The target is a ChrR-like cupin domain-containing protein from Sphingomonadales, and the sequence shown may be just one domain of it. The binder is a 126-residue nanobody.

Target sequence: MSAEDTPELAYDISQCVHRADLVPEALALWDGTALPGLVLRRLADGSLRSALATPAQGWQATSARADGALTQLFVLEGQVRIGKSLLGPCGFAVLPGDRPLDVEVLADSEWIVIVDAPVEGTSPEPVLHADCRAIDPFVPVIEGRRLDGFERRVLWLDPRSGADTRLLKVPPRFGGVGGGNWHPVEEEIFCIEGDIQPDDTRPMKAGSFLWNPARSIHGFNERTEGGCMLLEWHDGPWDLHLA

Starting nanobody: QVQLQESGGGLVMTGGSLRLSCAVSGRTSGVYTVAWFRQAPGKEREFVSGMNYHLEMVYSADSVKDRFTISRDKTKNTVYLQMNSLKPEDTAVYYCAALVRPRVGVSTEPEDYDYWGQGTQVTVSS

A model of the two together, with the target as the first chain:
């Protein structure tokens, strides 16, 4: 990305939506399929980036995309077979569009689904986790300080682009006075359970989605009373910069 | 493309402390991990402590995890290794290394690192 393509730092451009306020539509996740769900974010060209999919038991597809782009799928509820693997709640898959697998919904399900931008290089092998809670967590460290009570799990990192997907557990009664921060990449967050106020004005609860555009300044006075579990994903190498 | 310069080594008594610095310069935007390794005379280079910038992940070898702390100052592009409760067994040349590829975790294998500093001597006397 050249200097002319780098967005300026900007305040108050983050967007928060809640699933209860969204209207169902057919999602263009995999070619030739009709996947019901709620769109969380589209790219500027109108293409799907992120959604909450709600397939019923018996729904089937092949995970193909002609553009070869990766799709990601995180199971919030239900059960799905992908290839030979069985995924329940907290199951996760990365599915290259040029290496499709069969998908069969075994119980009414809810998924977070993500369409990655096509990236040059050999597509990775599919990634399948039956339950991401089996991935060992680590405690994040910011400026030499451990964030005790936090647990981060990396679900995926694309070695071609640096894009990643993570789970973050935030402990109850976390919070305090904090300045804003920004990241050089797009950040999207879904609240799986619990609650969090990522800034003074945008309360999130289970089913809330937050988009922090690249170089947006956000995170003022982040706090939670009861703790939460967040799914977080980025389109490139994330880093934390204080405002 | 990336240059690493260690400093802060020296002679210290058992139980003492030192802080090593690794100044990172050049094309620093591509650096994913910075780690410290050490090499004692007649031994292989071994992992000490490292930091994956993009995951906020720190990992340290078991022998040092309660005594050494790694940290980063982004404004100076410098990584520090705070070494406390030093022992004679910590005597070595300490090297910082940078990995410039996207990676999960902190690699403990010297072969995975792309750029290396010249090293700084730490000597812990009885």
């Amino acid at each position: 990305m050249s200097a002319e393509d780098t967005p300026e730092l900007a305040y108050d451009i983050s967007q928060c939506v809640h699933r209860a306020d969204l209207v169902p539509e057919a999602l263009a996740l995999w070619d030739g399929t009709a996947l019901p769900g709620l769109v969380l974010r589209r790219l500027a060209d109108g293409s799907l980036r992120s959604a909450l999919a709600t397939p019923a038991q018996g729904w089937q597809a092949t995970s193909a995309r002609a553009d070869g782009a990766l799709t990601q799928l995180f199971v919030l509820e239900g059960q799905v077979r992908i290839g030979k693997s069985l995924l329940g709640p907290c199951g996760f898959a990365v599915l290259p569009g040029d290496r499709p697998l069969d998908v069969e919904v075994l119980a009414d399900s809810e998924w977070i689904v993500i369409v990655d931008a096509p990236v040059e290089g050999t597509s990775p092998e599919p990634v399948l986790h039956a339950d991401c809670r089996a991935i060992d967590p680590f405690v994040p460290v910011i400026e030499g300080r451990r964030l005790d009570g936090f647990e981060r799990r990396v679900l995926w990192l694309d070695p071609r682009s640096g894009a990643d997907t993570r789970l973050l557990k935030v402990p109850p009664r976390f919070g305090g006075v904090g300045g804003g921060n920004w990241h050089p990449v797009e950040e999207e967050i879904f609240c799986i359970e619990g609650d969090i106020q990522p800034d003074d004005t945008r309360p999130m609860k289970a089913g809330s989605f937050l988009w922090n555009p690249a170089r947006s300044i956000h995170g003022f006075n982040e706090r939670t009373e009861g703790g939460c579990m967040l799914l977080e994903w980025h389109d490139g190498p994330w880093d934390l910069h204080l405002a | 493309q990336v240059q690493l310069q260690e400093s802060g080594g020296g002679l210290v008594m058992t139980g003492g402390s030192l802080r090593l610095s690794c100044a990172v310069s050049g094309r620093t935007s591509g650096v994913y991990t910075v780690a410290w390794f050490r090499q004692a005379p007649g031994k292989e280079r071994e992992f000490v402590s490292g930091m994956n910038y993009h995951l906020e992940m720190v990992y340290s070898a078991d022998s040092v995890k309660d005594r050494f702390t790694i940290s980063r100052d982004k404004t100076k592009n410098t990584v520090y290794l705070q070494m406390n409760s030093l022992k004679p067994e910590d005597t070595a040349v300490y090297y910082c290394a940078a990995l410039v590829r996207p990676r999960v975790g902190v690699s403990t294998e010297p072969e995975d690192y792309d750029y290396w500093g010249q090293g700084t001597q730490v000597t812990v006397s009885s």

The site combines strand residues, including R152, V154, L157, D164 and R166, with loops at 138–144, around P159 and at 236–241. Numbering runs sequentially along each chain and follows no antibody scheme. All structures and binding outcomes here are computed, not measured. Each step edits the template, meaning the best nanobody so far.

Step 1. What happens with E56→L + V104→I?

Prediction: The modelled interface improves, and this design becomes the template. In CDR2, E56 formed a salt bridge with target R152 and lay against I142 and W238. Leucine gives up the bridge, keeps the backbone hydrogen bond to V141 and adds target P140 and L240, suggesting that this greasy pocket suits a nonpolar side chain. In CDR3, I104 meets target V154 and L157 as valine did. Either edit could contribute.

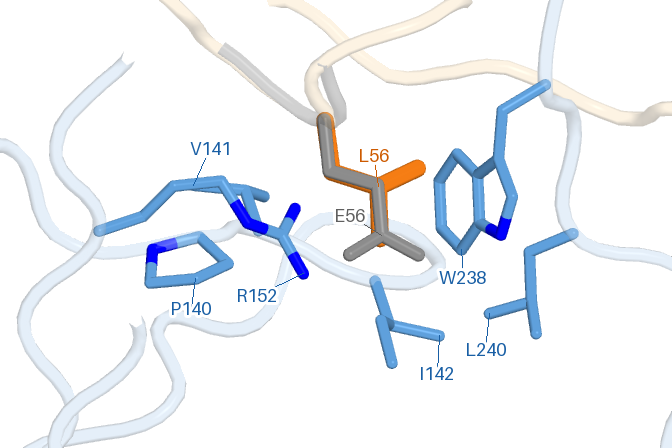
E56→L beside target P140, I142, R152, W238 and L240, with the old side chain gray, the new one orange and target residues blue. Each close-up shows one of several predicted models, with close polar atoms joined by dashes; the text goes by what most predictions agree on, which may be fewer bonds.

Step 2. How does L56→G + M57→G fare?

Prediction: Predicted binding is greatly reduced, and no reliable pose emerges. Glycines remove both the leucine in the pocket and the methionine resting on target F138. They may also loosen the backbone that pairs with target V141.

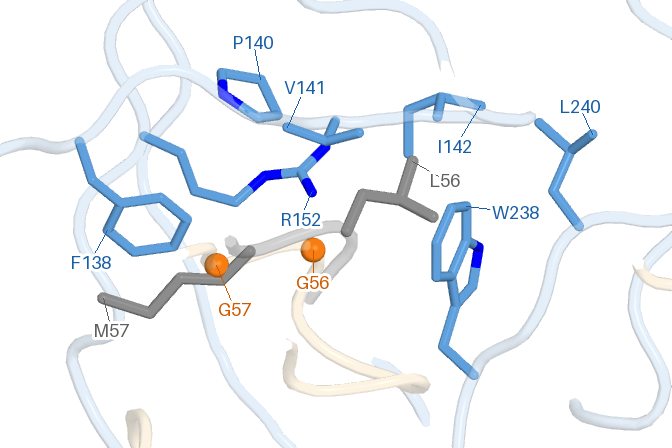
L56→G + M57→G near target F138, P140, I142 and W238.

Step 3. What follows from L55→F + E109→R?

Prediction: Predicted binding is improved, and both edits enter the template. L55 touched target F138 and V154, with a backbone hydrogen bond to R152. Phenylalanine keeps these and extends to L157, D164 and R166. Neighboring binder H54 gains contact with target G162 and a hydrogen bond to D164, while losing one to the W238 backbone. CDR3 position 109 has no steady contact either way, so the broader ring is the likelier cause, though it is not tested alone.

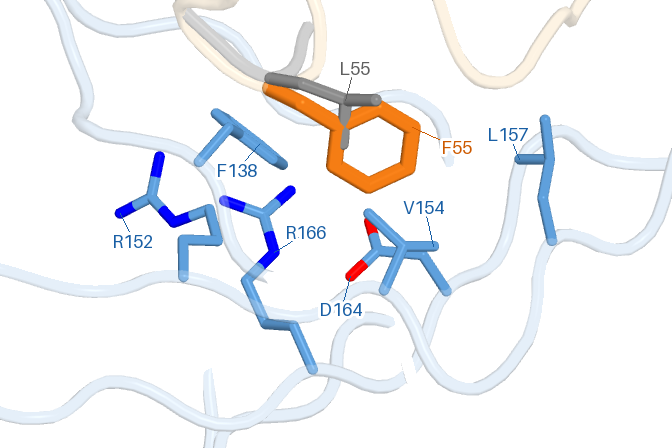
L55→F among target F138, V154, L157, D164 and R166.

Step 4. What is the effect of Y53→E + H54→Y?

Prediction: The modelled interface deteriorates sharply, leaving the pose uncertain. H54 hydrogen-bonded to target D164 and the G162 backbone while lying against P237 and W238, and tyrosine may be too long for that arrangement. Y53 only grazed target W238 and D239, but glutamate there could be repelled by D239.

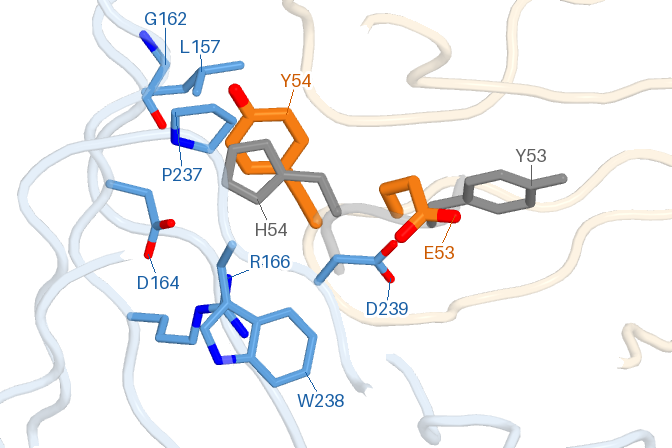
Y53→E + H54→Y laid onto the template's pose, near target G162, D164, W238 and D239.

Step 5. What does L56→D + I104→Y do?

Prediction: The pair is computed to be unfavorable. Aspartate restores a salt bridge to target R152 but loses leucine's contacts with W238 and L240. Tyrosine at 104 trades target L157 for F138. As in step 1, filling the pocket seems worth more than pairing charges, although the tyrosine may share the blame.

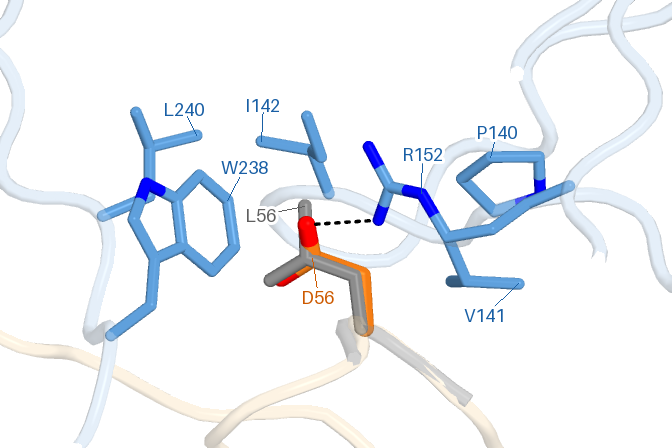
L56→D with target P140, I142, R152, W238 and L240.

Step 6. How does the interface respond to L56→W + R103→M?

Prediction: It deteriorates in the model. Tryptophan keeps leucine's partners and adds target L147. Elsewhere, binder Y32 loses target P237, H54 loses G162, and framework R72 loses its salt bridge to D239. The bulky ring may be nudging the nanobody out of position. CDR3 residue 103 merely brushes target L157 before and after.

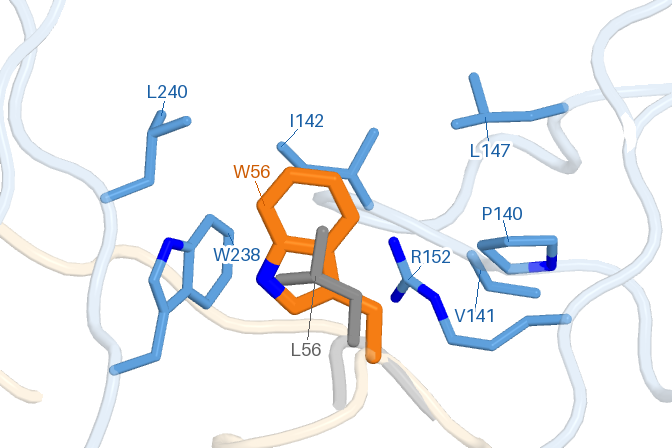
L56→W among target P140, I142, L147, W238 and L240.

Step 7. What comes of F55→L + V58→W?

Prediction: Predicted binding is strongly reduced. Returning to leucine gives up target L157, D164 and R166, while tryptophan at CDR2 position 58 touches only V141, as valine did. Binder H54 also loses target G162, and L56 loses P140. The smaller footprint at 55 plausibly matters, and extra bulk at 58 may add to the cost.

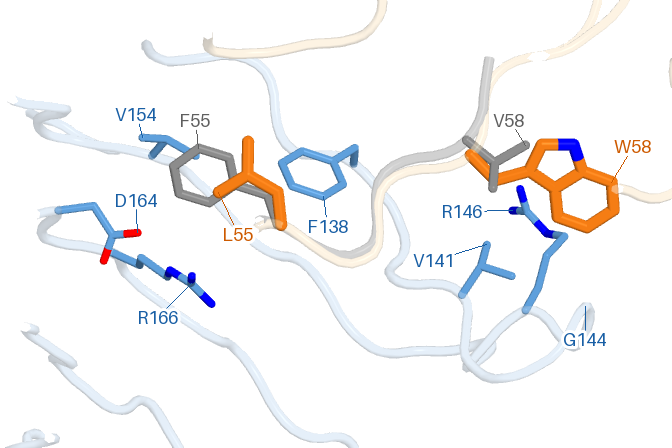
F55→L + V58→W near target F138, V141, V154, D164 and R166.

Step 8. What happens with H54→F + L56→F?

Prediction: Predicted binding is reduced. F54 lies against target P237, W238 and D239, but its ring cannot make histidine's hydrogen bonds to G162 and D164. F56 finds no partners beyond leucine's. As with tryptophan at 56, the Y32 contact with target P237 and the R72 bridge to D239 disappear, and binder F55 now loses F138 too. Lost polar bonds and crowding are both plausible causes.

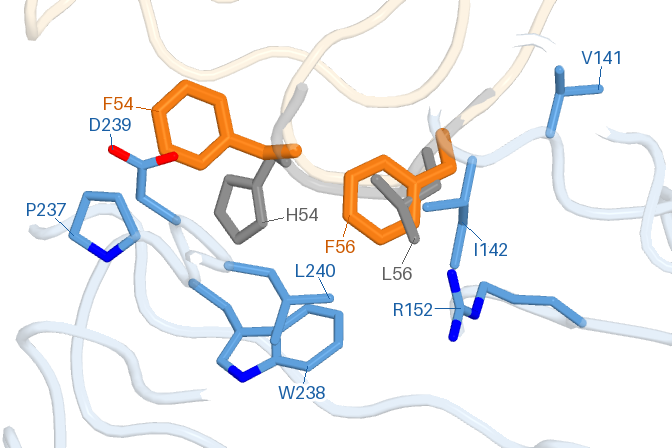
H54→F + L56→F near target I142, P237, W238, D239 and L240.

Step 9. How does Y32→T + M57→G turn out?

Prediction: This combination is computed to be highly unfavorable, with no dependable placement on the target. Y32, in CDR1, rested on target P237, and M57 on F138. Both designs with glycine at 57 lose their pose, which points to the methionine, though each carries a second edit.

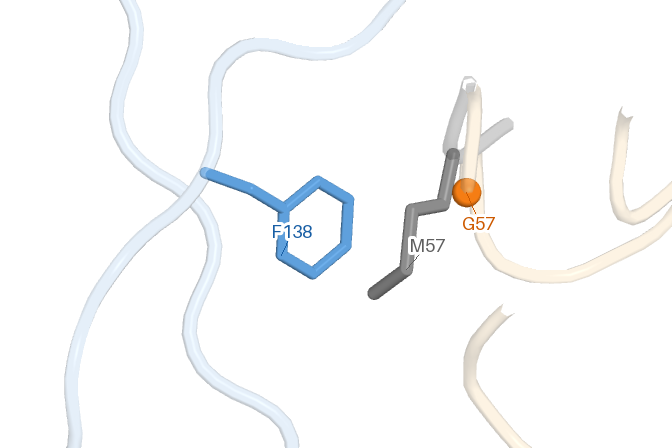
M57→G laid onto the template's pose, beside target F138.

Step 10. What is the result of Y32→V + R103→Y?

Prediction: The modelled interface improves, so both edits are carried forward in the template. Valine gives up the contact with target P237, and tyrosine at 103 only skims L157, as arginine did. The contacts do not explain the gain. They do suggest that the ring at 32 is dispensable, adding to the suspicion that M57 mattered in step 9.

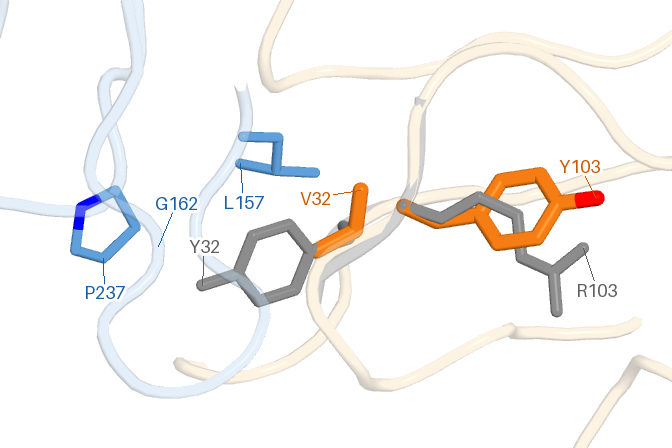
Y32→V + R103→Y near target L157, G162 and P237.

Step 11. What does F55→R + L56→W do?

Prediction: Predicted binding is greatly reduced, and the model settles on no clear pose. Arginine brings a positive charge to a spot lined by nonpolar target F138, V154 and L157, close to R152 and R166. A design with W56 held its pose in step 6, so arginine is the stronger suspect.

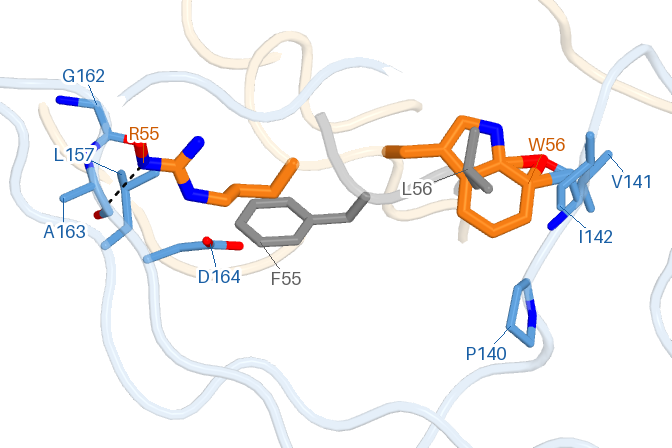
F55→R + L56→W near target P140, I142, L157 and D164.

Step 12. How does F55→M + Y103→L fare?

Prediction: The edits are computed to be unfavorable. Like leucine, methionine at 55 reaches target F138 and V154 but misses L157, D164 and R166. Binder H54 loses its side-on contact with G162 and its hydrogen bond to D164, hinting that the phenylalanine ring helps seat its neighbor. Residue 103 stays at the fringe, and a new contact between binder I104 and target W156 does not make up the difference.

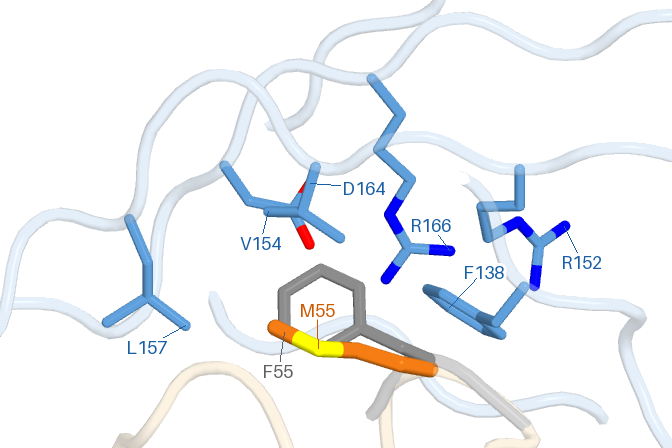
F55→M among target F138, V154, L157, D164 and R166.

Step 13. What follows from H54→Y + F55→A?

Prediction: The modelled interface deteriorates severely, without a trustworthy pose. Alanine is too short to cover the patch under F55, and tyrosine again displaces the histidine that bonded to target G162 and D164. Either change could be enough.

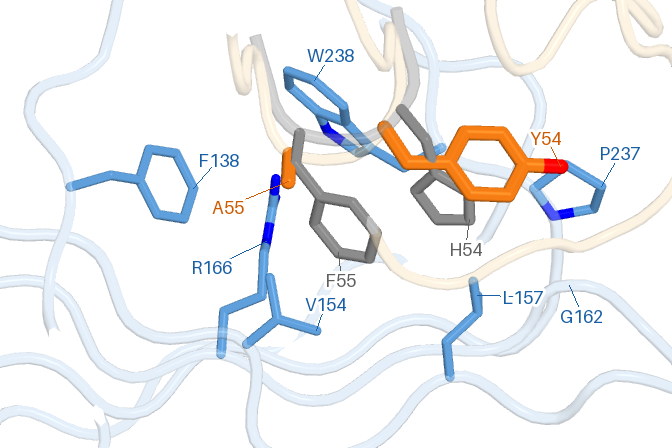
H54→Y + F55→A near target F138, V154, G162, R166 and W238.

Step 14. What is the effect of Y53→P + P102→A?

Prediction: Predicted binding is reduced. In CDR3, alanine keeps proline's contacts with target L157 and P159 but loses G162. Position 53 still only grazes target W238 and D239. Since proline restricts the backbone, adding one to CDR2 and removing one from CDR3 may also disturb the shape of these loops.

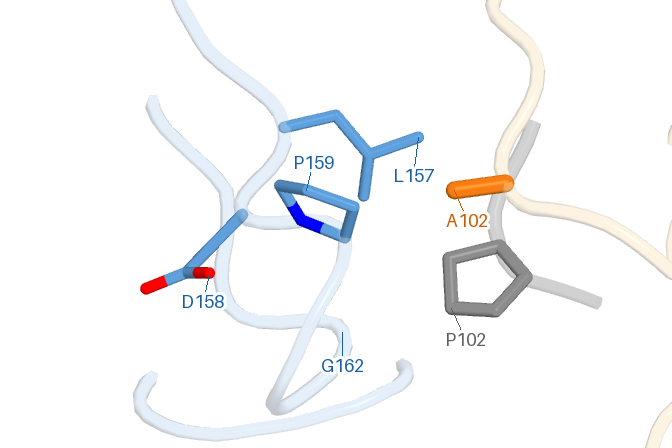
P102→A beside target L157, D158, P159 and G162.

Step 15. What comes of M57→F + I104→F?

Prediction: The pair is computed to be very unfavorable, and its pose cannot be relied on. M57 lay against target F138, and I104 against V154 and L157. Both replacements are nonpolar, so the trouble may be shape, with rigid rings fitting poorly where aliphatic side chains sat.

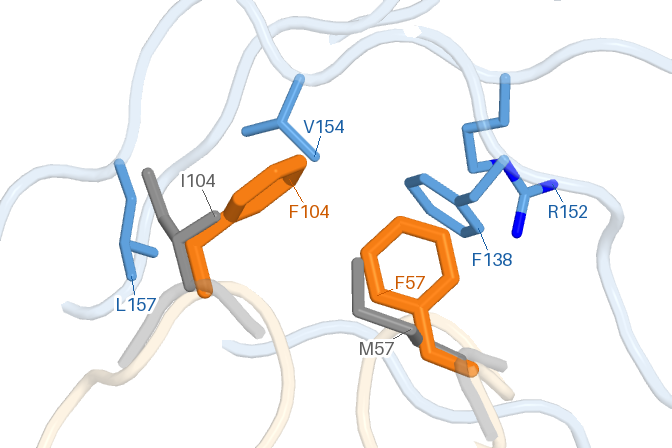
M57→F + I104→F laid onto the template's pose, near target F138, V154 and L157.

Step 16. What happens with H54→L + I104→L?

Prediction: Predicted binding is sharply reduced, with no well-defined pose. Leucine at 54 cannot supply the side-chain hydrogen bonds to target G162 and D164. The edit at 104 keeps the size but moves the branch that faces V154 and L157. It is the milder change chemically, so losing histidine is the likelier cause.

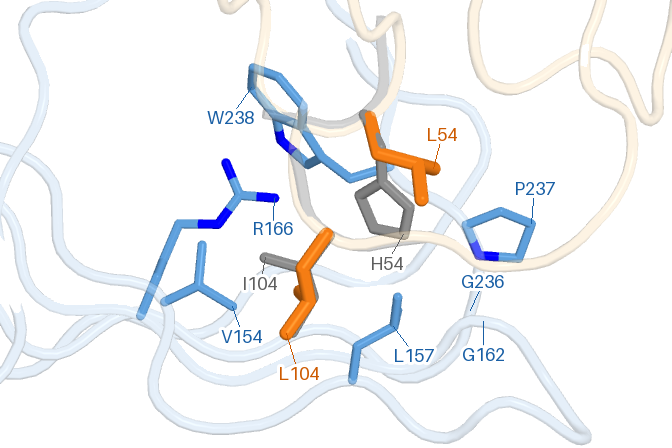
H54→L + I104→L laid onto the template's pose, near target V154, L157, G162, P237 and W238.

The best design overall is the template from step 10, carrying Y32→V + L55→F + E56→L + R103→Y + V104→I + E109→R. Its predicted binding is far better than that of the starting nanobody, and its interface is modelled with confidence.

Final nanobody: QVQLQESGGGLVMTGGSLRLSCAVSGRTSGVVTVAWFRQAPGKEREFVSGMNYHFLMVYSADSVKDRFTISRDKTKNTVYLQMNSLKPEDTAVYYCAALVRPYIGVSTRPEDYDYWGQGTQVTVSS

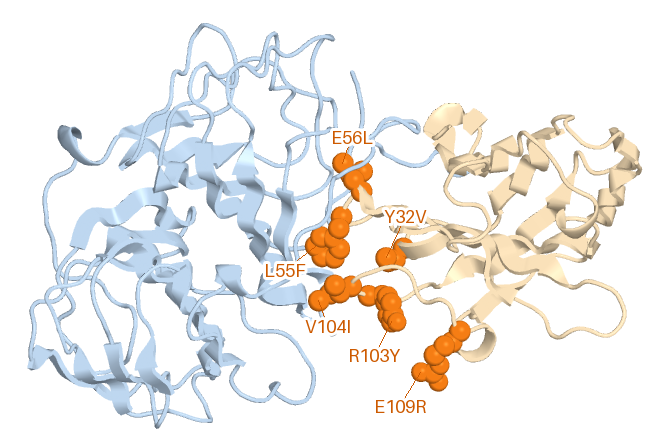
The whole final complex, with the target pale blue, the binder pale orange and side chains that differ from the start as orange spheres.

For this target, the predictions favor an interface carried by CDR2. They favor histidine at binder position 54 to hydrogen-bond with target G162 and D164, and phenylalanine at 55 to span the patch from F138 to R166. Position 56 does best with a medium nonpolar side chain, leucine, among target P140, I142, W238 and L240, with its backbone paired to V141. M57 and V58 cover target F138 and V141.

Around that core, the favored design places P102 and a branched I104 against the target's V154–G162 stretch, and pairs framework R72 and K74 with target D239. These two salt bridges are never tested by editing those residues. Positions 32, 103 and 109 make little or no contact.

Because every step pairs two edits, the lessons about single positions remain inferences. The predictions argue against replacing H54, against smaller or charged residues at 55, and against acids or aromatic rings at 56. They also disfavor glycine at 56 or 57, and added rings at 57, 58 or 104.